Student: The target is a Suppressor of fused-like domain-containing protein from Actinomycetes: MVKRPPLPETRPLVSRFLAARLGGECSTRAYYDEREDHAVAVVEALGSPETPLSTFSTASLHAHENRLEGEDRLEGEDIRVELLMTVLSSHDYAGNVVATAAFNIMKSGWLAAPGVVFPDAVREYSATSTTPHVMWTEPFVFDDLSTASVEGVTQDIHWLQAVPLTTREVEFLRAEGYDALTARLEAGDAPYFDLARESTV

The starting binder is a nanobody: EVQLLESGGGEVQPGGSLRLSCAASGFNFSNQIMSWYRQAPGKQREWVSVIYSPDITKYAESVKGRFTISRDNAKNTLYLQMSSLRAEDTAVYYCAKLEVDGGYKEQYWGQGTLVTVKP

Predicted complex (target, then binder):
């Protein structure tokens, strides 16, 4: 007896699009929220872009609005997004991180866009991580995922990549801005895939 | 405090061009989610265009191909280059900043600048 919500009919198209681009060994897993009222598909690409990394990407979030206006807006443009996270393969909870972020968008009207922080996104799944927060960025690991037209999907899909951040880095972001933070991360050669890394600020 | 001040509005003939400017202060301007909205007399305010970052822009279907959103971070200024203007583009144009932090969203507005396209 199946009580779980279906995934959108376009999900297999996006999963195939991802499998062609992520590399590694891909499989797709469905995640459900606590009440099983919502579902999101996550493609798990082991060894992507190369060992010892793995990449996790939502593949069904594009079917839901990611609205670009304030909380009470009923009219306006949305942006159709998918969420991507590349981590050391030992961080096997990353699928849960992107799935929960997707549920925040679907259920609670959160907006994912470059420079936006989802606080505690990692902390929910790893109490020992030094990077408990996620900032979304334009993808930088996979060039073809920035903005994509997926065959059979009517709207363009914008991939957003997770950059795990320390709390001090989030405070720095709020105080100094996105360009300043990204310059610090680059100058410090911060490993975006290591959720136990030291703070750069 | 967030401050947005639009300028560049005026009267123009159909097919003409205008560039709107929005001077911004009170926040770190680069990489902010910035938009243009417009409100024609007697109508609800409608979205025109958004810029997330230098690399991501979107446009309402009614203006796609005719309007270009851009920004100059050194001058803390958002632009809307409007071309091939039509009578239906007549409206007050508003610069807007969307502040986003997790589940928090707040829209800040400028005072608007009037664009009139004469028949």
């Amino acid at each position: 007896m199946v009580k779980r919500p279906p995934l959108p009919e376009t999900r297999p198209l996006v999963s195939r699009f991802l499998a062609a681009r992520l590399g590694g060994e891909c499989s797709t897993r469905a995640y459900y929220d606590e009440r099983e009222d919502h579902a999101v598909a996550v493609v798990e690409a082991l060894g992507s872009p190369e060992t010892p990394l793995s990449t996790f990407s939502t593949a069904s979030l594009h079917a839901h609005e990611n609205r670009l206006e304030g909380e009470d807006r009923l009219e306006g443009e949305d942006i159709r997004v998918e969420l991507l996270m590349t981590v050391l393969s030992s961080h096997d909870y990353a699928g849960n991180v992107v799935a929960t972020a997707a549920f925040n968008i679907m259920k609670s009207g959160w907006l994912a866009a470059p420079g936006v922080v989802f606080p505690d996104a990692v902390r929910e799944y790893s109490a020992t991580s030094t990077t408990p927060h996620v900032m979304w960025t334009e993808p930088f690991v996979f060039d073809d995922l920035s903005t994509a037209s997926v065959e059979g999907v009517t709207q363009d899909i914008h991939w957003l990549q997770a950059v795990p951040l320390t709390t001090r880095e989030v405070e720095f972001l709020r105080a100094e801005g996105y360009d300043a933070l990204t310059a610090r991360l680059e100058a410090g050669d911060a490993p975006y895939f290591d959720l136990a890394r030291e703070s750069t600020v | 405090e967030v401050q947005l001040l639009e300028s560049g509005g005026g009267e123009v003939q159909p097919g003409g061009s205008l560039r709107l400017s929005c001077a911004a202060s009170g926040f770190n301007f680069s990489n902010q989610i910035m938009s243009w909205y417009r409100q024609a007399p007697g109508k609800q305010r409608e979205w025109v265009s958004v810029i997330y970052s230098p690399d991501i822009t979107k446009y309402a279907e009614s203006v796609k191909g005719r309007f270009t959103i851009s920004r100059d971070n050194a001058k803390n200024t958002l632009y809307l280059q409007m071309s091939s203007l039509r009578a239906e583009d007549t409206a007050v144009y508003y610069c807007a900043k969307l502040e986003v932090d997790g589940g928090y969203k707040e829209q800040y507005w400028g005072q608007g600048t009037l664009v009139t396209v004469k028949p």

How does it sit on the target?

Tutor: All structures and binding effects here are computed rather than measured, so they may be mistaken. Numbering is sequential along each chain, not by an antibody scheme.

CDR1 lies against target residues Gly177 to Asp179. CDR2 covers the target's Leu68, Ile79 and Pro114 and approaches its Glu138. CDR3 rests on the target's Leu111 and the strand carrying Val116 and Val117, and reaches its helical Arg174.

Student: What would you expect Asp101Trp to do to binding strength, if anything?

Tutor: Probably strengthen it greatly. In CDR3, Asp101 forms a salt bridge with the target's Arg174. Tryptophan gives that up but lies against target residues Val117, Pro119, Val170 and Arg174. Covering this largely nonpolar patch seems to outweigh the lost charge pair. This variant becomes the parent.

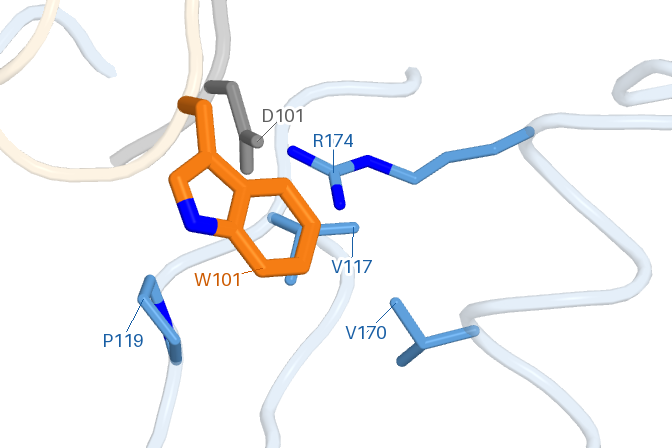
Asp101Trp, with the old side chain gray, the new one orange, and target residues Val117, Pro119, Val170 and Arg174 blue. Only one of the repeated predictions is pictured each time, with dashes for its possible hydrogen bonds; the text counts only contacts that most of the models share.

Student: What's the likely effect of Ile33Phe/Trp101Ile?

Tutor: Likely a large loss in binding. In the parent, CDR1's Ile33 only grazes the target's Leu68, Leu111, Ala113 and Val116, while Trp101 covers its patch. The variant cannot be placed reliably on the target, so contacts cannot tell us which mutation hurts.

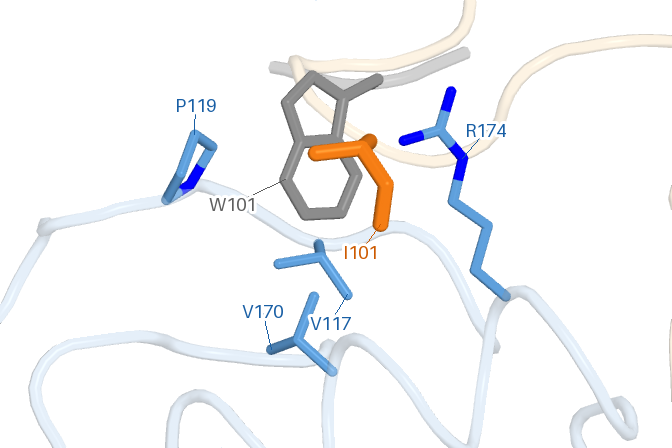
Trp101Ile, with target residues Val117, Pro119, Val170 and Arg174.

Student: Does Gln107Trp reduce the binder's affinity for the target?

Tutor: No, predicted affinity stays about the same. This CDR3 position trades a hydrogen bond to the target's Glu69 for packing against that residue and neighboring Leu68, apparently an even exchange. The parent keeps glutamine.

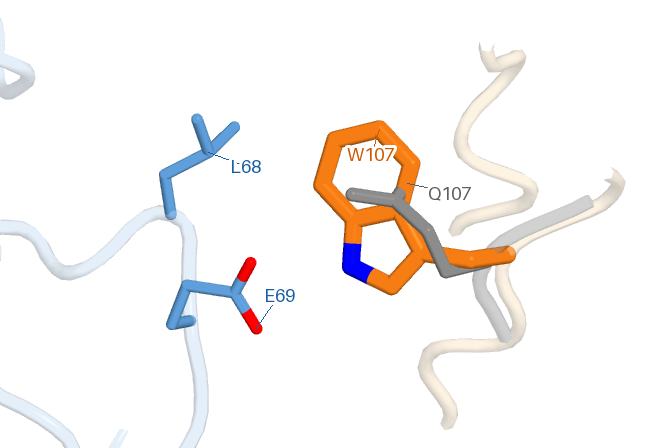
Gln107Trp, with target residues Leu68 and Glu69.

Student: If we make Ser30Asp/Asp55Ser/Trp101Glu, do we lose affinity?

Tutor: No, we are predicted to gain it, and this becomes the parent. CDR1's Ser30 hardly reaches the target's Asp179, whereas Asp30 hydrogen-bonds to the target backbone at Tyr178 and Asp179, despite the nearby like charge. CDR2's Asp55 has no stable contact, but Ser55 hydrogen-bonds to the target's Glu138, as the binder's Ser53 now does too.

Glu101 keeps contact with the target's Val117 and Pro119 and restores the salt bridge to its Arg174, plausibly by combining reach with charge. No one mutation can take the credit.

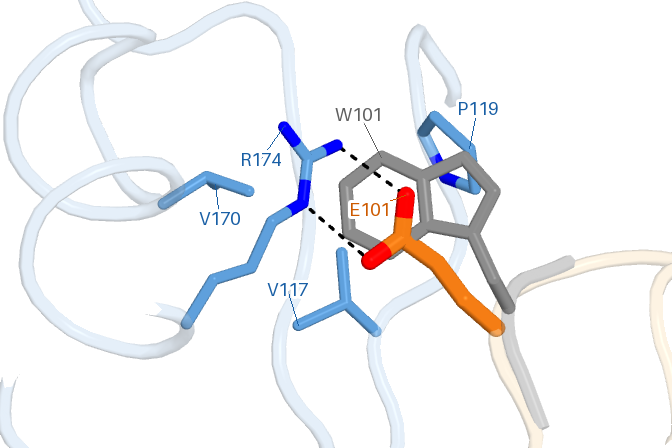
Trp101Glu, with target residues Val117, Pro119, Val170 and Arg174.

Student: Explain what Asn28Thr does to binding.

Tutor: It leaves predicted binding essentially unchanged. In CDR1, threonine still rests on the target's Glu176 and Gly177 but lacks asparagine's hydrogen bond to the target backbone at Ala175, suggesting that bond matters little. The mutation is not kept.

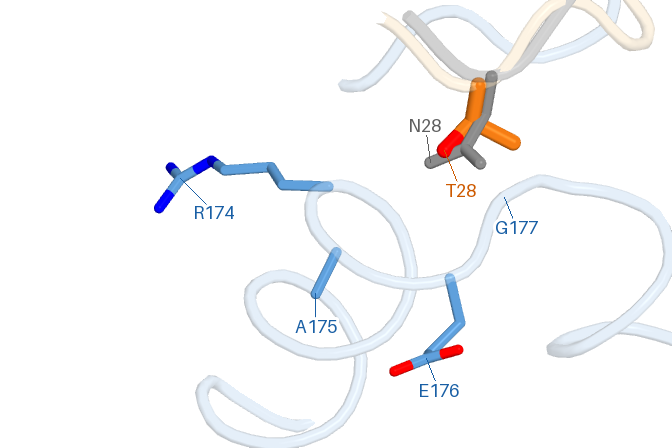
Asn28Thr, with target residues Arg174 to Gly177.

Student: What would you expect from Asn31Ile/Ile56Leu?

Tutor: Probably no real change in binding, so the parent stays. CDR1's position 31 swaps a hydrogen bond to the backbone of the target's Pro114 for packing on it, and still touches the target's Tyr178. CDR2's position 56 shifts from target residues Pro114 and His158 to Ile79 and His158. These exchanges may balance out.

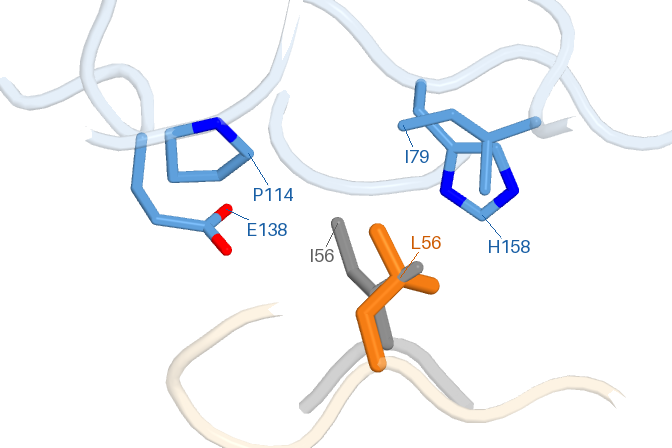
Ile56Leu, with target residues Ile79, Pro114, Glu138 and His158.

Student: What's the likely effect of Asp30Ile/Ser53Gly/Gly103Leu?

Tutor: Likely a large loss in binding. Ile30 cannot make aspartate's hydrogen bonds and instead meets the target's Leu173 and Arg174, with CDR1's contacts rearranging around it. Gly53 lacks the hydroxyl that bonds to the target's Glu138. In CDR3, Leu103 leans on the target's Trp110, which glycine only brushes, but this apparently cannot offset the losses.

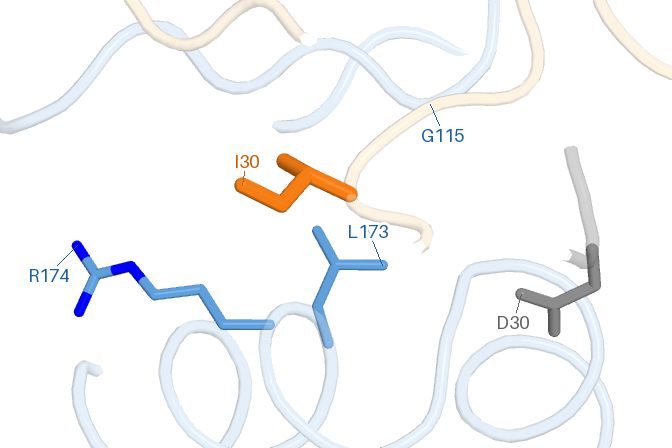
Asp30Ile, with the old binder laid onto the new pose and target residues Gly115, Leu173 and Arg174.

Student: Does Ser53Val/Gln107Gly reduce affinity?

Tutor: Yes, it is predicted to. Val53 touches the target's Pro114 and Tyr178, but the bonds from binder positions 53 and 55 to the target's Glu138 both disappear. Gly107 also gives up the bond to the target's Glu69. Leaving these carboxylates with fewer partners may be the cost, though the mutations' effects cannot be separated.

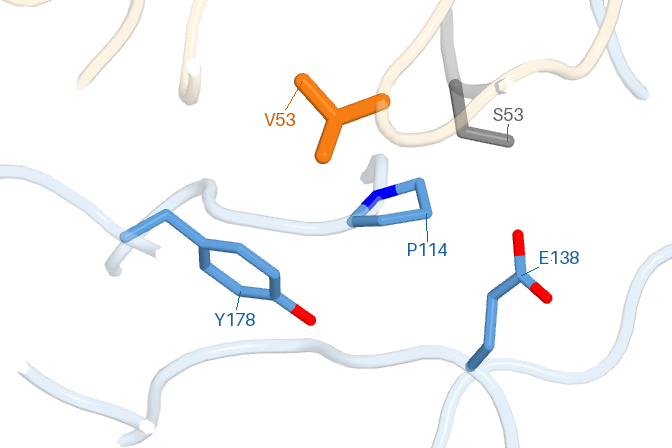
Ser53Val, with target residues Pro114, Glu138 and Tyr178.

Student: If we make Tyr52Leu/Leu98Val, do we lose affinity?

Tutor: Yes, predicted affinity falls. CDR2's Tyr52 spreads over the target's Leu68, Ile79 and Ala113 and hydrogen-bonds to its backbone at Glu77. Leucine retains only the Ile79 contact. CDR3's position 98 touches the target's Leu68 either way, so losing tyrosine is the likelier cause.

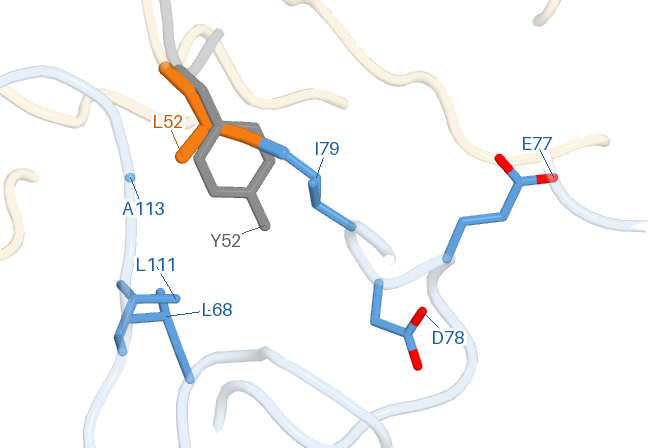
Tyr52Leu, with target residues including Leu68, Glu77, Ile79 and Ala113.

Student: Explain what Asn28Pro/Gly103Asp does to binding.

Tutor: It enhances predicted binding, and this variant becomes the parent. Pro28 stays against the target's Glu176 and Gly177 without the bond to its Ala175. Asp103 settles against the target's Trp110, which glycine scarcely reaches, while the binder's Leu98 leaves the target's Leu68. Adding proline and replacing glycine could each stiffen a loop, but neither mutation appears alone.

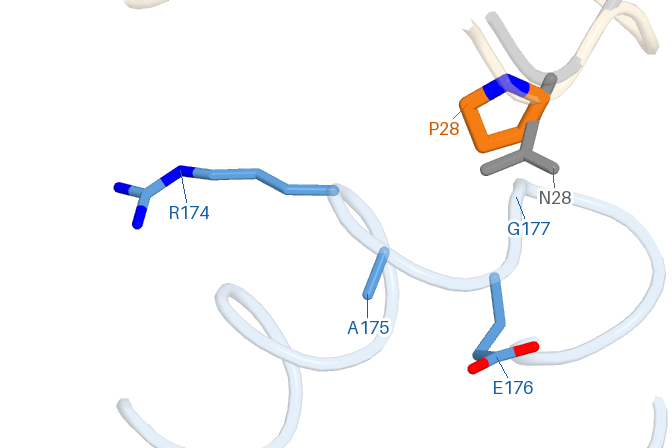
Asn28Pro, with target residues Arg174 to Gly177.

Student: What would you expect Asp30Phe/Val50Met/Asp103Phe to do to binding?

Tutor: Probably weaken it greatly. Phe30 touches the target's Asp179 but forfeits the backbone hydrogen bonds. In CDR2, Met50 loses valine's contact with the target's Leu68, and the binder's Tyr52 comes away from target residues Leu68 and Glu77. Phe103 still meets the target's Trp110, so the visible damage centers on positions 30 and 50.

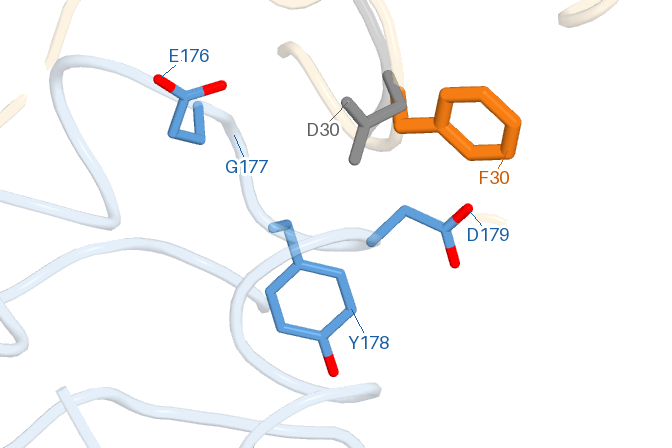
Asp30Phe, with target residues Glu176 to Asp179.

Student: What's the likely effect of Asp30Ser/Asn31Thr?

Tutor: Likely a loss in binding. Ser30 hydrogen-bonds to the target's Asp179, and Thr31 rests on its Pro114 and Tyr178. However, the parent's bonds to the backbone of those residues are gone. They seem to be worth more than relief from the like charge.

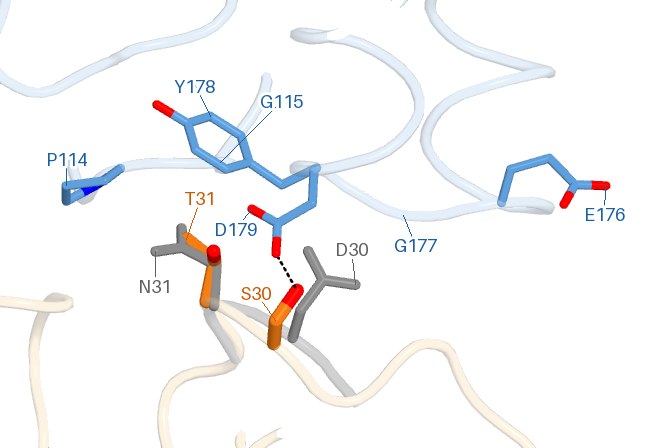
Asp30Ser/Asn31Thr, with target residues including Pro114, Tyr178 and Asp179.

Student: Does Val100Asp reduce affinity?

Tutor: Yes, predicted affinity drops sharply. CDR3's Val100 sits against the target's Leu111 and Val116, whereas aspartate only skims the strand there. The binder's Glu101 also loses contact with the target's Val117. A carboxylate is costly to strip of water, and this nonpolar spot presumably offers nothing in return.

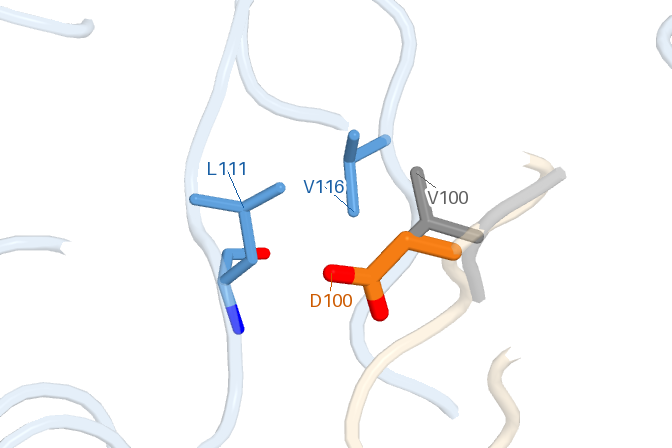
Val100Asp, with target residues Leu111 and Val116.

Student: If we make Gly102Tyr, do we lose affinity?

Tutor: Yes, computed affinity falls steeply. CDR3's Gly102 makes a backbone-to-backbone hydrogen bond with the target's Val117. With tyrosine, that bond moves to the target's Leu111, and the residue meets its Trp110, Phe118 and Pro119. The binder's Pro28 loses its contacts too, suggesting that making room for the ring shifts the binder.

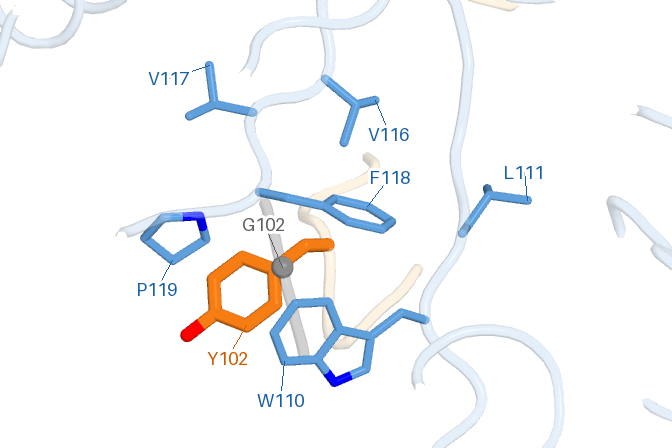
Gly102Tyr, with target residues Trp110, Leu111 and Val116 to Pro119.

Student: Explain what Tyr52Leu/Ile56Gln does to binding.

Tutor: It severely impairs predicted binding. Of tyrosine's target partners, Leu52 keeps only Leu68. Gln56 adds a hydrogen bond to the target's His158, which isoleucine simply touches, but the binder's framework Tyr37 loses its hold on the target's Glu69. Both Leu52 variants fare poorly, which implicates that mutation without isolating it.

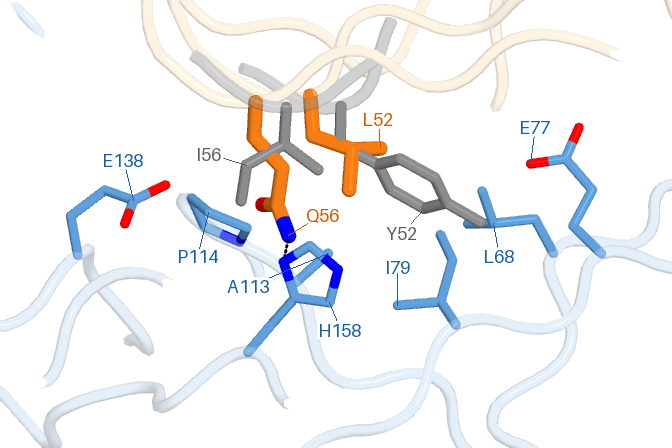
Tyr52Leu/Ile56Gln, with target residues including Leu68, Glu77, Ile79 and His158.

Student: What would you expect Gly102Val to do to binding, if anything?

Tutor: Probably weaken it greatly. Valine touches the target's Trp110 and Pro119, but the backbone bond to its Val117 is lost again. With such different side chains both breaking it, the pairing probably depends on glycine's small size or backbone freedom.

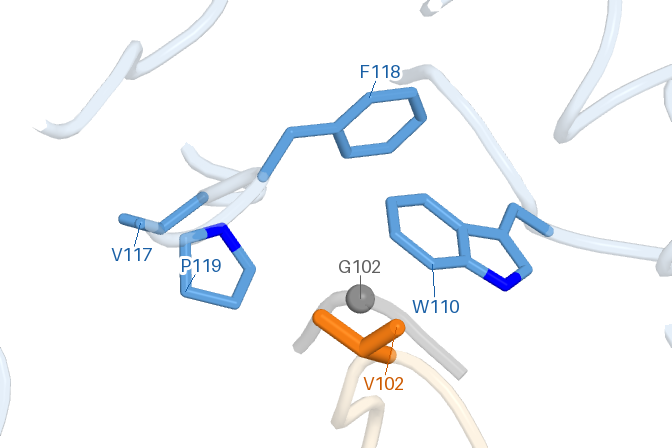
Gly102Val, with target residues Trp110, Val117, Phe118 and Pro119.

Student: Which design comes out best overall?

Tutor: The one carrying Asn28Pro/Ser30Asp/Asp55Ser/Asp101Glu/Gly103Asp relative to the start. It is predicted to bind far better than the starting design, with a confidently modelled interface: EVQLLESGGGEVQPGGSLRLSCAASGFPFDNQIMSWYRQAPGKQREWVSVIYSPSITKYAESVKGRFTISRDNAKNTLYLQMSSLRAEDTAVYYCAKLEVEGDYKEQYWGQGTLVTVKP

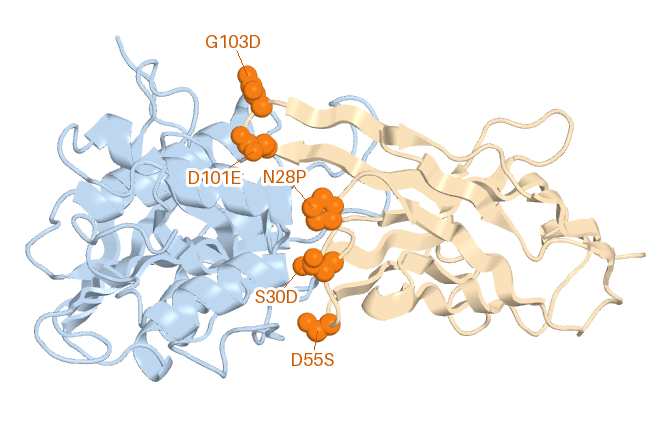
The final complex, with the target pale blue, the binder pale orange, and side chains that differ from the start as orange spheres.

Student: So what does this target want from a binder?

Tutor: In CDR3, the predictions favor nonpolar valine at 100 and glycine at 102, lying close along the target's strand. At 101 they favor a side chain reaching the target's Val117 and Pro119, as tryptophan and glutamate do, with glutamate also pairing with its Arg174.

Evidence elsewhere comes from combined mutations. It favors aromatic Tyr52 over the target's Leu68 and Ile79, small hydroxyl side chains at 53 and 55 for its Glu138, and Asp30 to bond to its backbone. The binder's Pro28 and Asp103 are favored as a pair, while positions 28, 31, 56 and 107 tolerate some substitution.

The predictions argue against a negative charge at 100, anything bulkier than glycine at 102 and, less certainly, leucine at 52 or a hydrophobic residue at 30. Extra packing is not favored when it costs the hydrogen bonds to the target backbone at Val117, Tyr178 or Asp179.